Scientist: The target is the bacterial toxin YhaV: MHNQAMEINGWTLLAHPLILQQIQALTDQVVLLRRKDPAGYKSKNATKRLAAINKLMFDVIPQDPARVEFGQGDTLGGEFSHWFRAKFFQQYRLFFRYNLKSRIIIYAWVNDDKELRAYESKTDAYRMFRKMLKSGEPPDNWQALCEASGKVAAEELP

The starting design is an 85-residue minibinder: MKKYEGMSSSEIFSILSTLFYELHVEFDNINPDEYKEDDEELLSAFKIFVNTYRKNDDFKDNSFYGNFYKLALLFIEDLEEKLKQ

Here is the predicted structure of the unmutated complex.
């Protein structure tokens, strides 16, 4: 095994299947948009959203996932204060967690225009994600979240 | 080319994701000719990234990192076309 794990600023980055499916679908959409209109695809909403998500996941968040602007406080409920989110384009939230001991960041979910009746306010993104957490998908337990995102649970994880 | 020499693959990846965002978000309002000198350095950096990860299993199609690798290939094509003008 000569491949080393990819790290960005000392962080291992994982994606829960929920957000991975969203990224895959959005990436495929952008590829098709470019195929149809190579000169104009960069201005499309899907392309701009994908670019913003990639910037957050691979640059902005790994610089320091503990930054104050990522904290949502008790908006998801006090039991979920260990969940964070990054805002983009005013209405979108990328939800994630991190663990300082393991140096792992796990991206979980982005609210989307297609979840429509909830898009009238930013509060609906938090209400939806709280509902998802309460249902167990994504898992709130750190070990379960790591396992769901492709990482084998370690005994020393919190 | 020299601007990006000696950087780790993860540093290059982080820089390219930021540049990808900036080019896509700000391109609508910016004269393309203002970036011409930087475009050759950007193209070189994207080619280094793609060559570095071409055979890495973590960058397979439809994987987490593979989705960004796919976009990097598209961006290389865009930059090559831009620089021919």
């Amino acid at each position: 095994m000569h491949n080393q794990a990819m790290e960005i600023n000392g962080w291992t980055l994982l994606a829960h299947p929920l957000i991975l499916q969203q990224i895959q679908a959005l990436t495929d959409q952008v590829v098709l948009l470019r195929r149809k209109d190579p000169a104009g695809y960069k201005s499309k909403n899907a392309t701009k959203r994908l670019a913003a998500i990639n910037k957050l996941m691979f640059d902005v968040i790994p610089q320091d996932p503990a930054r104050v602007e990522f904290g949502q406080g008790d908006t998801l409920g006090g039991e979920f204060s260990h969940w964070f989110r990054a805002k983009f384009f005013q209405q979108y939230r990328l939800f994630f967690r991190y663990n300082l001991k393991s140096r792992i960041i796990i991206y979980a979910w982005v609210n989307d225009d297609k979840e429509l009746r909830a898009y009238e306010s930013k509060t609906d993104a938090y209400r939806m994600f709280r509902k998802m957490l309460k249902s167990g998908e994504p898992p709130d337990n750190w070990q379960a979240l790591c396992e769901a995102s492709g990482k084998v649970a370690a005994e020393e994880l919190p | 080319m020299k601007k990006y020499e000696g950087m780790s693959s993860s540093e290059i990846f982080s820089i390219l994701s930021t540049l990808f965002y900036e080019l896509h978000v700000e391109f609508d309002n910016i004269n393309p000719d203002e970036y011409k000198e930087d475009d050759e350095e950007l193209l070189s950096a994207f080619k280094i990234f793609v060559n570095t990860y071409r055979k890495n299993d973590d960058f397979k199609d439809n994987s987490f990192y593979g989705n960004f690798y796919k976009l990097a290939l598209l961006f290389i094509e865009d930059l090559e076309e831009k620089l021919k003008q």

Where does it sit?

Colleague: Its helices 1 and 3 lie against the target's helices and the edge of its strands, covering a hydrophobic patch around M57 and F58 and reaching the basic R34, K42 and K48. These structures and their effects on binding are computed, not measured, and may be mistaken.

Scientist: The first mutant combines E22H, F59I, F64H and N67Y. Binder E22 has no steady contact, and loop residue F59 touches target M6. In helix 3, F64 nestles among target L13, L14, A15, I23, M57, F58 and Y107, while N67 meets I23 and Q24.

Colleague: The set is predicted to destabilize the complex severely, and no reliable pose emerges. A polar histidine in that greasy pocket is a plausible cause, though nothing isolates it.

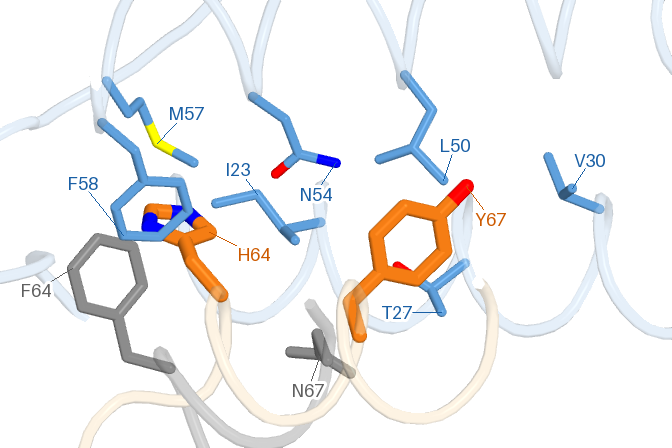
F64H and N67Y on the earlier pose near target I23, M57 and F58, with old side chains gray, new ones orange and target residues blue. In every panel, a dashed line is a polar contact in that particular model; the discussion ignores those that don't recur across predictions.

Scientist: What about Y21M, Y53I, F64Q and L74F? Besides the pocket, these involve binder Y21 on target A51, A52 and K55, Y53 on M6, and L74 on V31 and R34.

Colleague: Strong destabilization is predicted, again without a trustworthy pose. Burying glutamine's amide among hydrophobic groups could be costly, but the other substitutions may contribute.

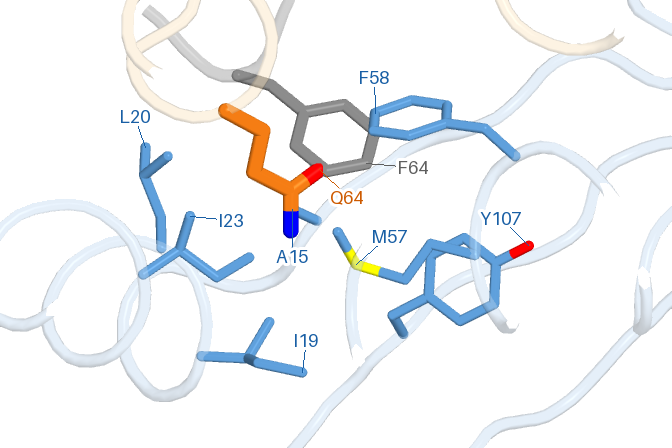
F64Q on the earlier pose, among target A15, I23, M57 and F58.

Scientist: And F20L alone? That helix 1 ring rests on target A51.

Colleague: It is predicted to destabilize the complex. Leucine finds no steady partner and the binder shifts, gaining contacts with target Q4 and L20 but losing its salt bridge to K48. The ring's bulk may help seat the helix.

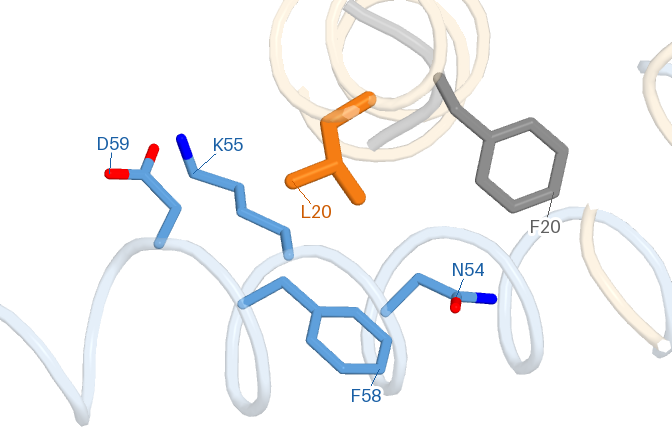
F20L near target N54, K55 and F58, with the old binder laid onto the new pose.

Scientist: In helix 3, D78 pairs with target R34 and K42 and hydrogen-bonds to Y41. What does D78E do?

Colleague: The prediction is a less stable complex. Glutamate keeps those bonds but stops packing against K42, and the bridge from binder D28 to target K48 disappears. The extra methylene probably disturbs the spacing.

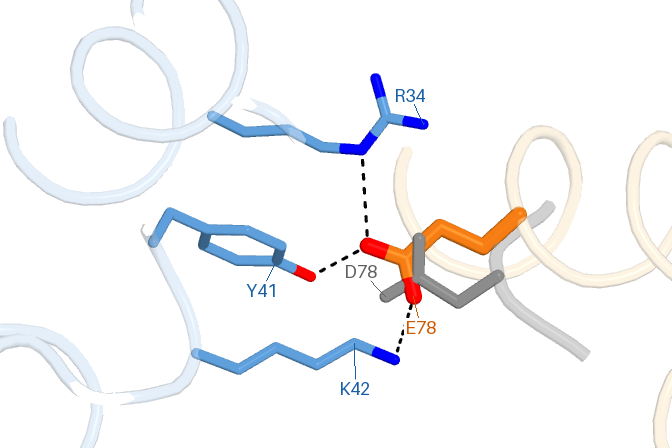
D78E beside target R34, Y41 and K42.

Scientist: Take F64I, N67T, K70Y and D78S together. Binder K70 forms a salt bridge with target D28, and the others contact the pocket, its rim and the basic cluster.

Colleague: They are predicted to destabilize the complex greatly, leaving no dependable pose. Removing two charges and the pocket's ring at once likely sacrifices too many anchors.

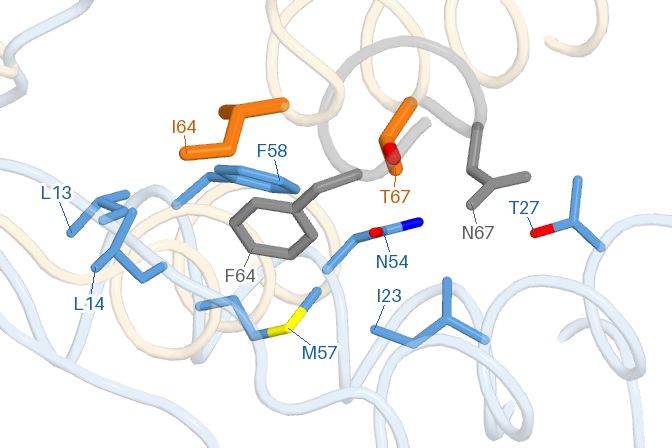
F64I and N67T on the earlier pose, near target I23, T27, M57 and F58.

Scientist: How about N62G? This loop residue's backbone hydrogen-bonds to target Q24.

Colleague: It is predicted to stabilize the complex and becomes the incumbent. Glycine only grazes target L20 and Q24, while binder E81 gains a salt bridge to target R34. Greater backbone freedom may let helix 3 settle.

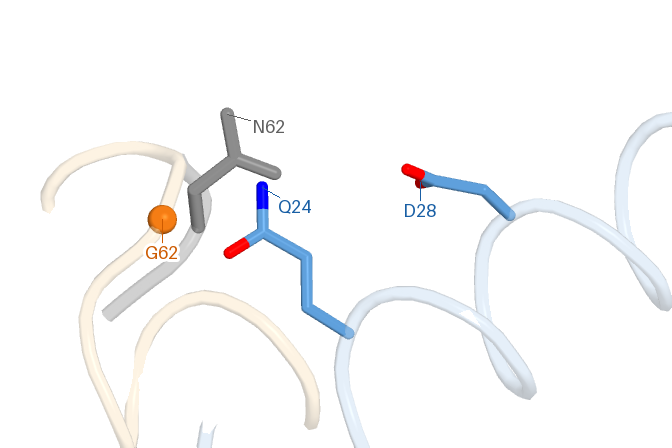
N62G near target Q24 and D28.

Scientist: On that background, consider F20N, D28E, Y65F and N67P. Binder F20 touches target L50 and A51, D28 pairs with K48, Y65 covers M6 and F58, and N67 meets I23 and Q24.

Colleague: A large destabilization is predicted. Asparagine hardly reaches the target, glutamate loses the bridge, and phenylalanine keeps only M6. Proline still packs, adding target T27, but may strain helix 3. The blame can't be divided.

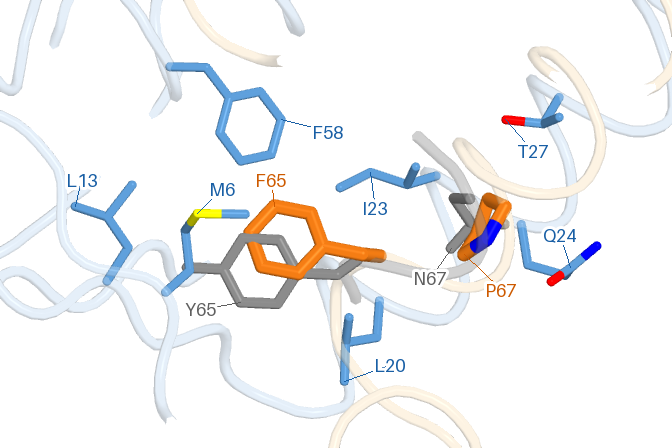
N67P and Y65F near target M6, I23, Q24 and F58.

Scientist: Y21L with K70R? Binder Y21 now lies on target A52 and K55, and K70 touches T27 and V31 while pairing with target D28.

Colleague: This pair is predicted to destabilize the complex sharply. Leucine reaches only A51, and arginine keeps the bridge but leaves V31. Binder H24 also slips off target Y41 and K42, so helix 1 may be less well supported.

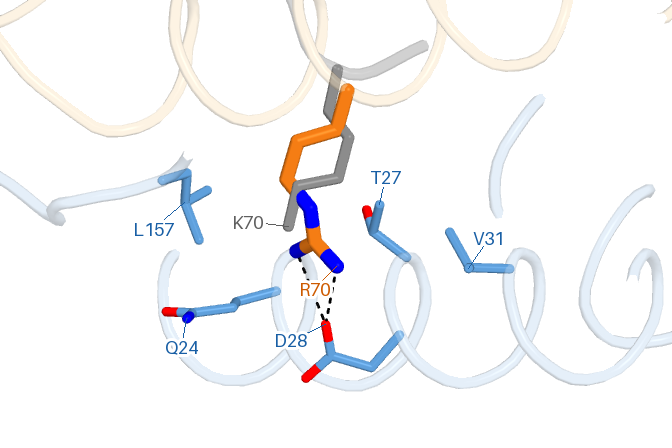
K70R beside target T27, D28 and V31.

Scientist: What of S10G, K60V, Y65K and F75T? Binder S10 touches target I8 and Y65 covers M6 and F58, while K60 and F75 have no steady partners.

Colleague: Together they are predicted to stabilize the complex, and all four carry forward. Glycine and valine barely brush the target, threonine stays clear, and lysine keeps M6. Binder S14 now packs against target I8 and S17 against F58, though two hydrogen bonds go. Helix 1 may fit more snugly, but no single substitution earns the credit.

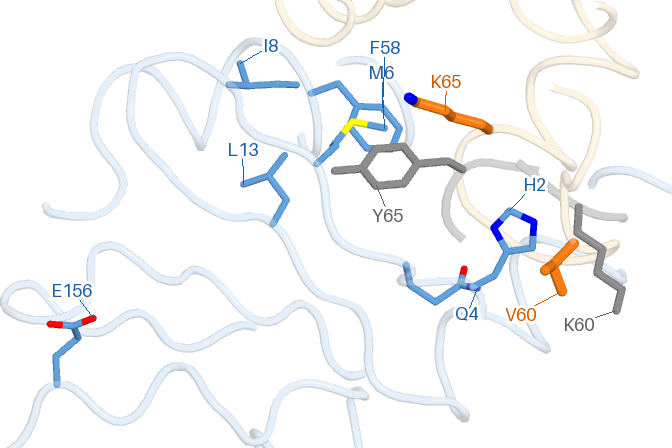
Y65K and K60V near target H2, Q4, M6 and F58.

Scientist: Then F59D and L71T? Binder F59 no longer contacts the target steadily, and L71 in helix 3 rests on target T27 and L50.

Colleague: The complex is predicted to be far less stable. Aspartate finds no partner, and threonine scarcely touches T27, L50 and N54. Lost hydrophobic packing is a reasonable guess, although the loop change could matter too.

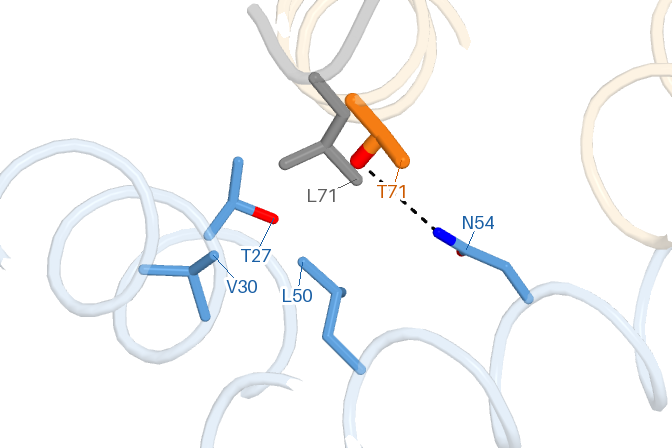
L71T near target T27, L50 and N54.

Scientist: And E26Q with F64L? Binder E26 makes no lasting contact, whereas F64 touches target M6, L13, L14, A15, L20, M57 and F58.

Colleague: They are predicted to destabilize the complex heavily. Glutamine stays unengaged, and leucine loses M6, L13 and L14. Being hydrophobic seems insufficient here: the pocket probably needs the ring's size and shape.

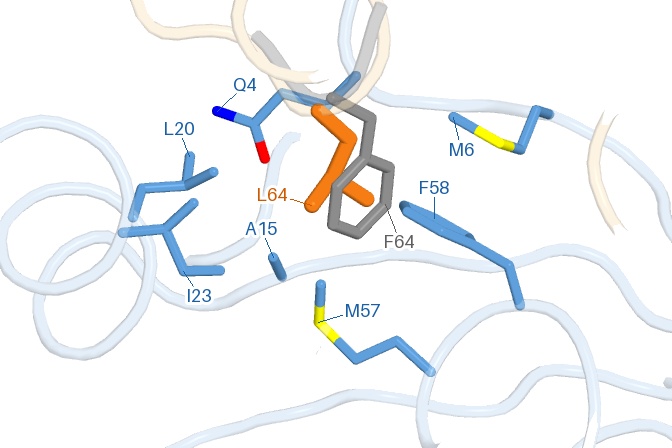
F64L among target M6, A15, L20, M57 and F58.

Scientist: What happens with F13M and H24I in helix 1? Binder F13 lies on target M6 and F58. H24 touches Y41, K42 and T47, hydrogen-bonding to K42's backbone.

Colleague: Stabilization is predicted, giving a new incumbent. Methionine keeps the same partners. Isoleucine packs against target K42, T47, K48 and A51, and its backbone hydrogen-bonds to K48. Binder D78 also gains a salt bridge to K42. A nonpolar group may suit those lysine stems, though methionine could share the credit.

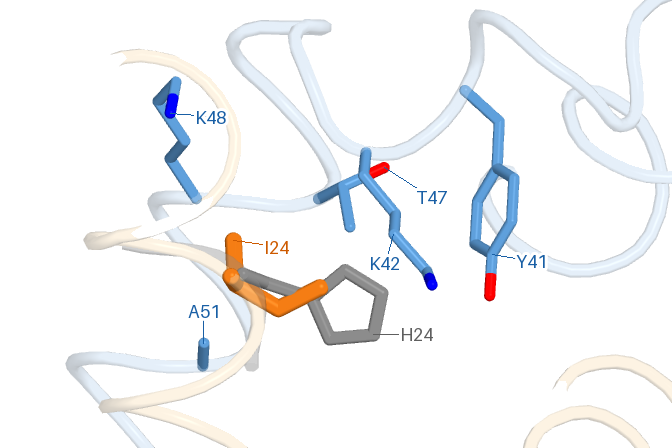
H24I among target K42, T47, K48 and A51.

Scientist: Neither binder F59 nor K82, in helix 3, has a steady partner. What about F59K and K82E?

Colleague: These are predicted to destabilize the complex. Neither new residue engages, yet the binder loses its bridge to target K48 and hydrogen bond to Q24. Direct contacts don't explain it.

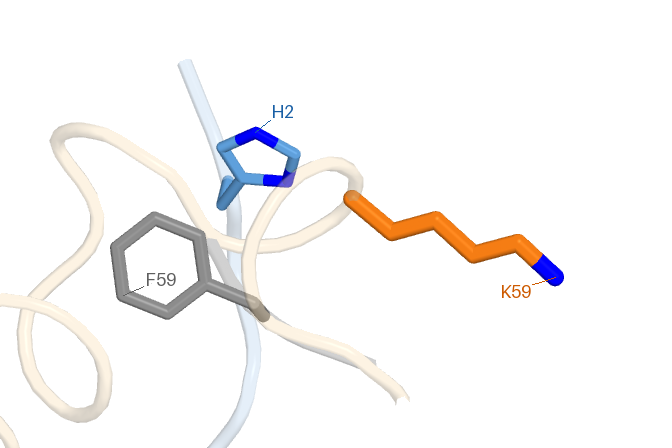
F59K near target H2, with the old binder laid onto the new pose.

Scientist: S14E and V60S? Binder S14 packs on target I8 and hydrogen-bonds to F58's backbone, and V60 now touches Q4.

Colleague: The predictions point to destabilization. Glutamate trades that bond for one to target Q63 and sits close to D59, where like charges probably repel. Serine loses Q4.

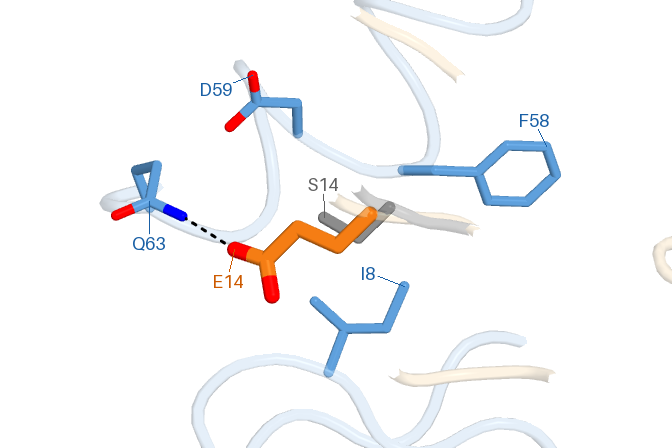
S14E near target I8, F58, D59 and Q63.

Scientist: And L74I with K82E? Binder L74 lies against target V31, R34 and Y41, and K82 is unpaired.

Colleague: Predicted stability is essentially unchanged, so the incumbent stays. Isoleucine keeps all three partners and glutamate pairs with target K42, but binder L71 loses target T27. Gains and losses may cancel.

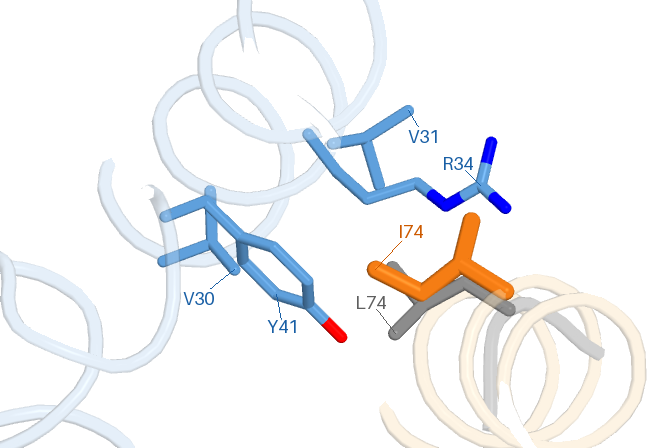
L74I beside target V31, R34 and Y41.

Scientist: Which design comes out best?

Colleague: The one carrying S10G, F13M, H24I, K60V, N62G, Y65K and F75T, predicted to form a much more stable complex than the start: MKKYEGMSSGEIMSILSTLFYELIVEFDNINPDEYKEDDEELLSAFKIFVNTYRKNDDFVDGSFKGNFYKLALLTIEDLEEKLKQ

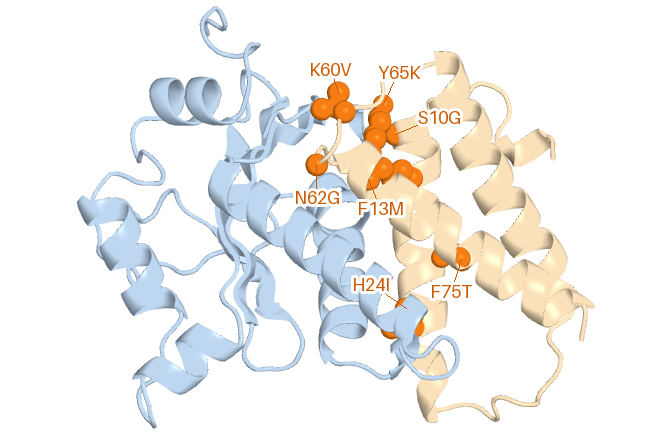
The whole final complex, with the target pale blue, the binder pale orange and changed side chains as orange spheres.

Scientist: So what does this target want?

Colleague: The predictions favor phenylalanine at binder position 64, filling the pocket by target M57 and F58. They favor aromatics at 20 and 21, nonpolar packing at 13, 24 and 71, and leucine or isoleucine at 74. Small residues suit 14 and the loop at 62. Around that core, binder D28 pairs with target K48, K70 with target D28, and E77 and D78 with R34, with the shorter acid preferred at 78.

They disfavor shrinking the rings at 20 and 64, making 71 polar, or placing an acid beside target D59. Binder F59 also seems worth keeping despite its lack of contacts. Only the lessons at 20, 62 and 78 come from single substitutions, so the rest are less certain.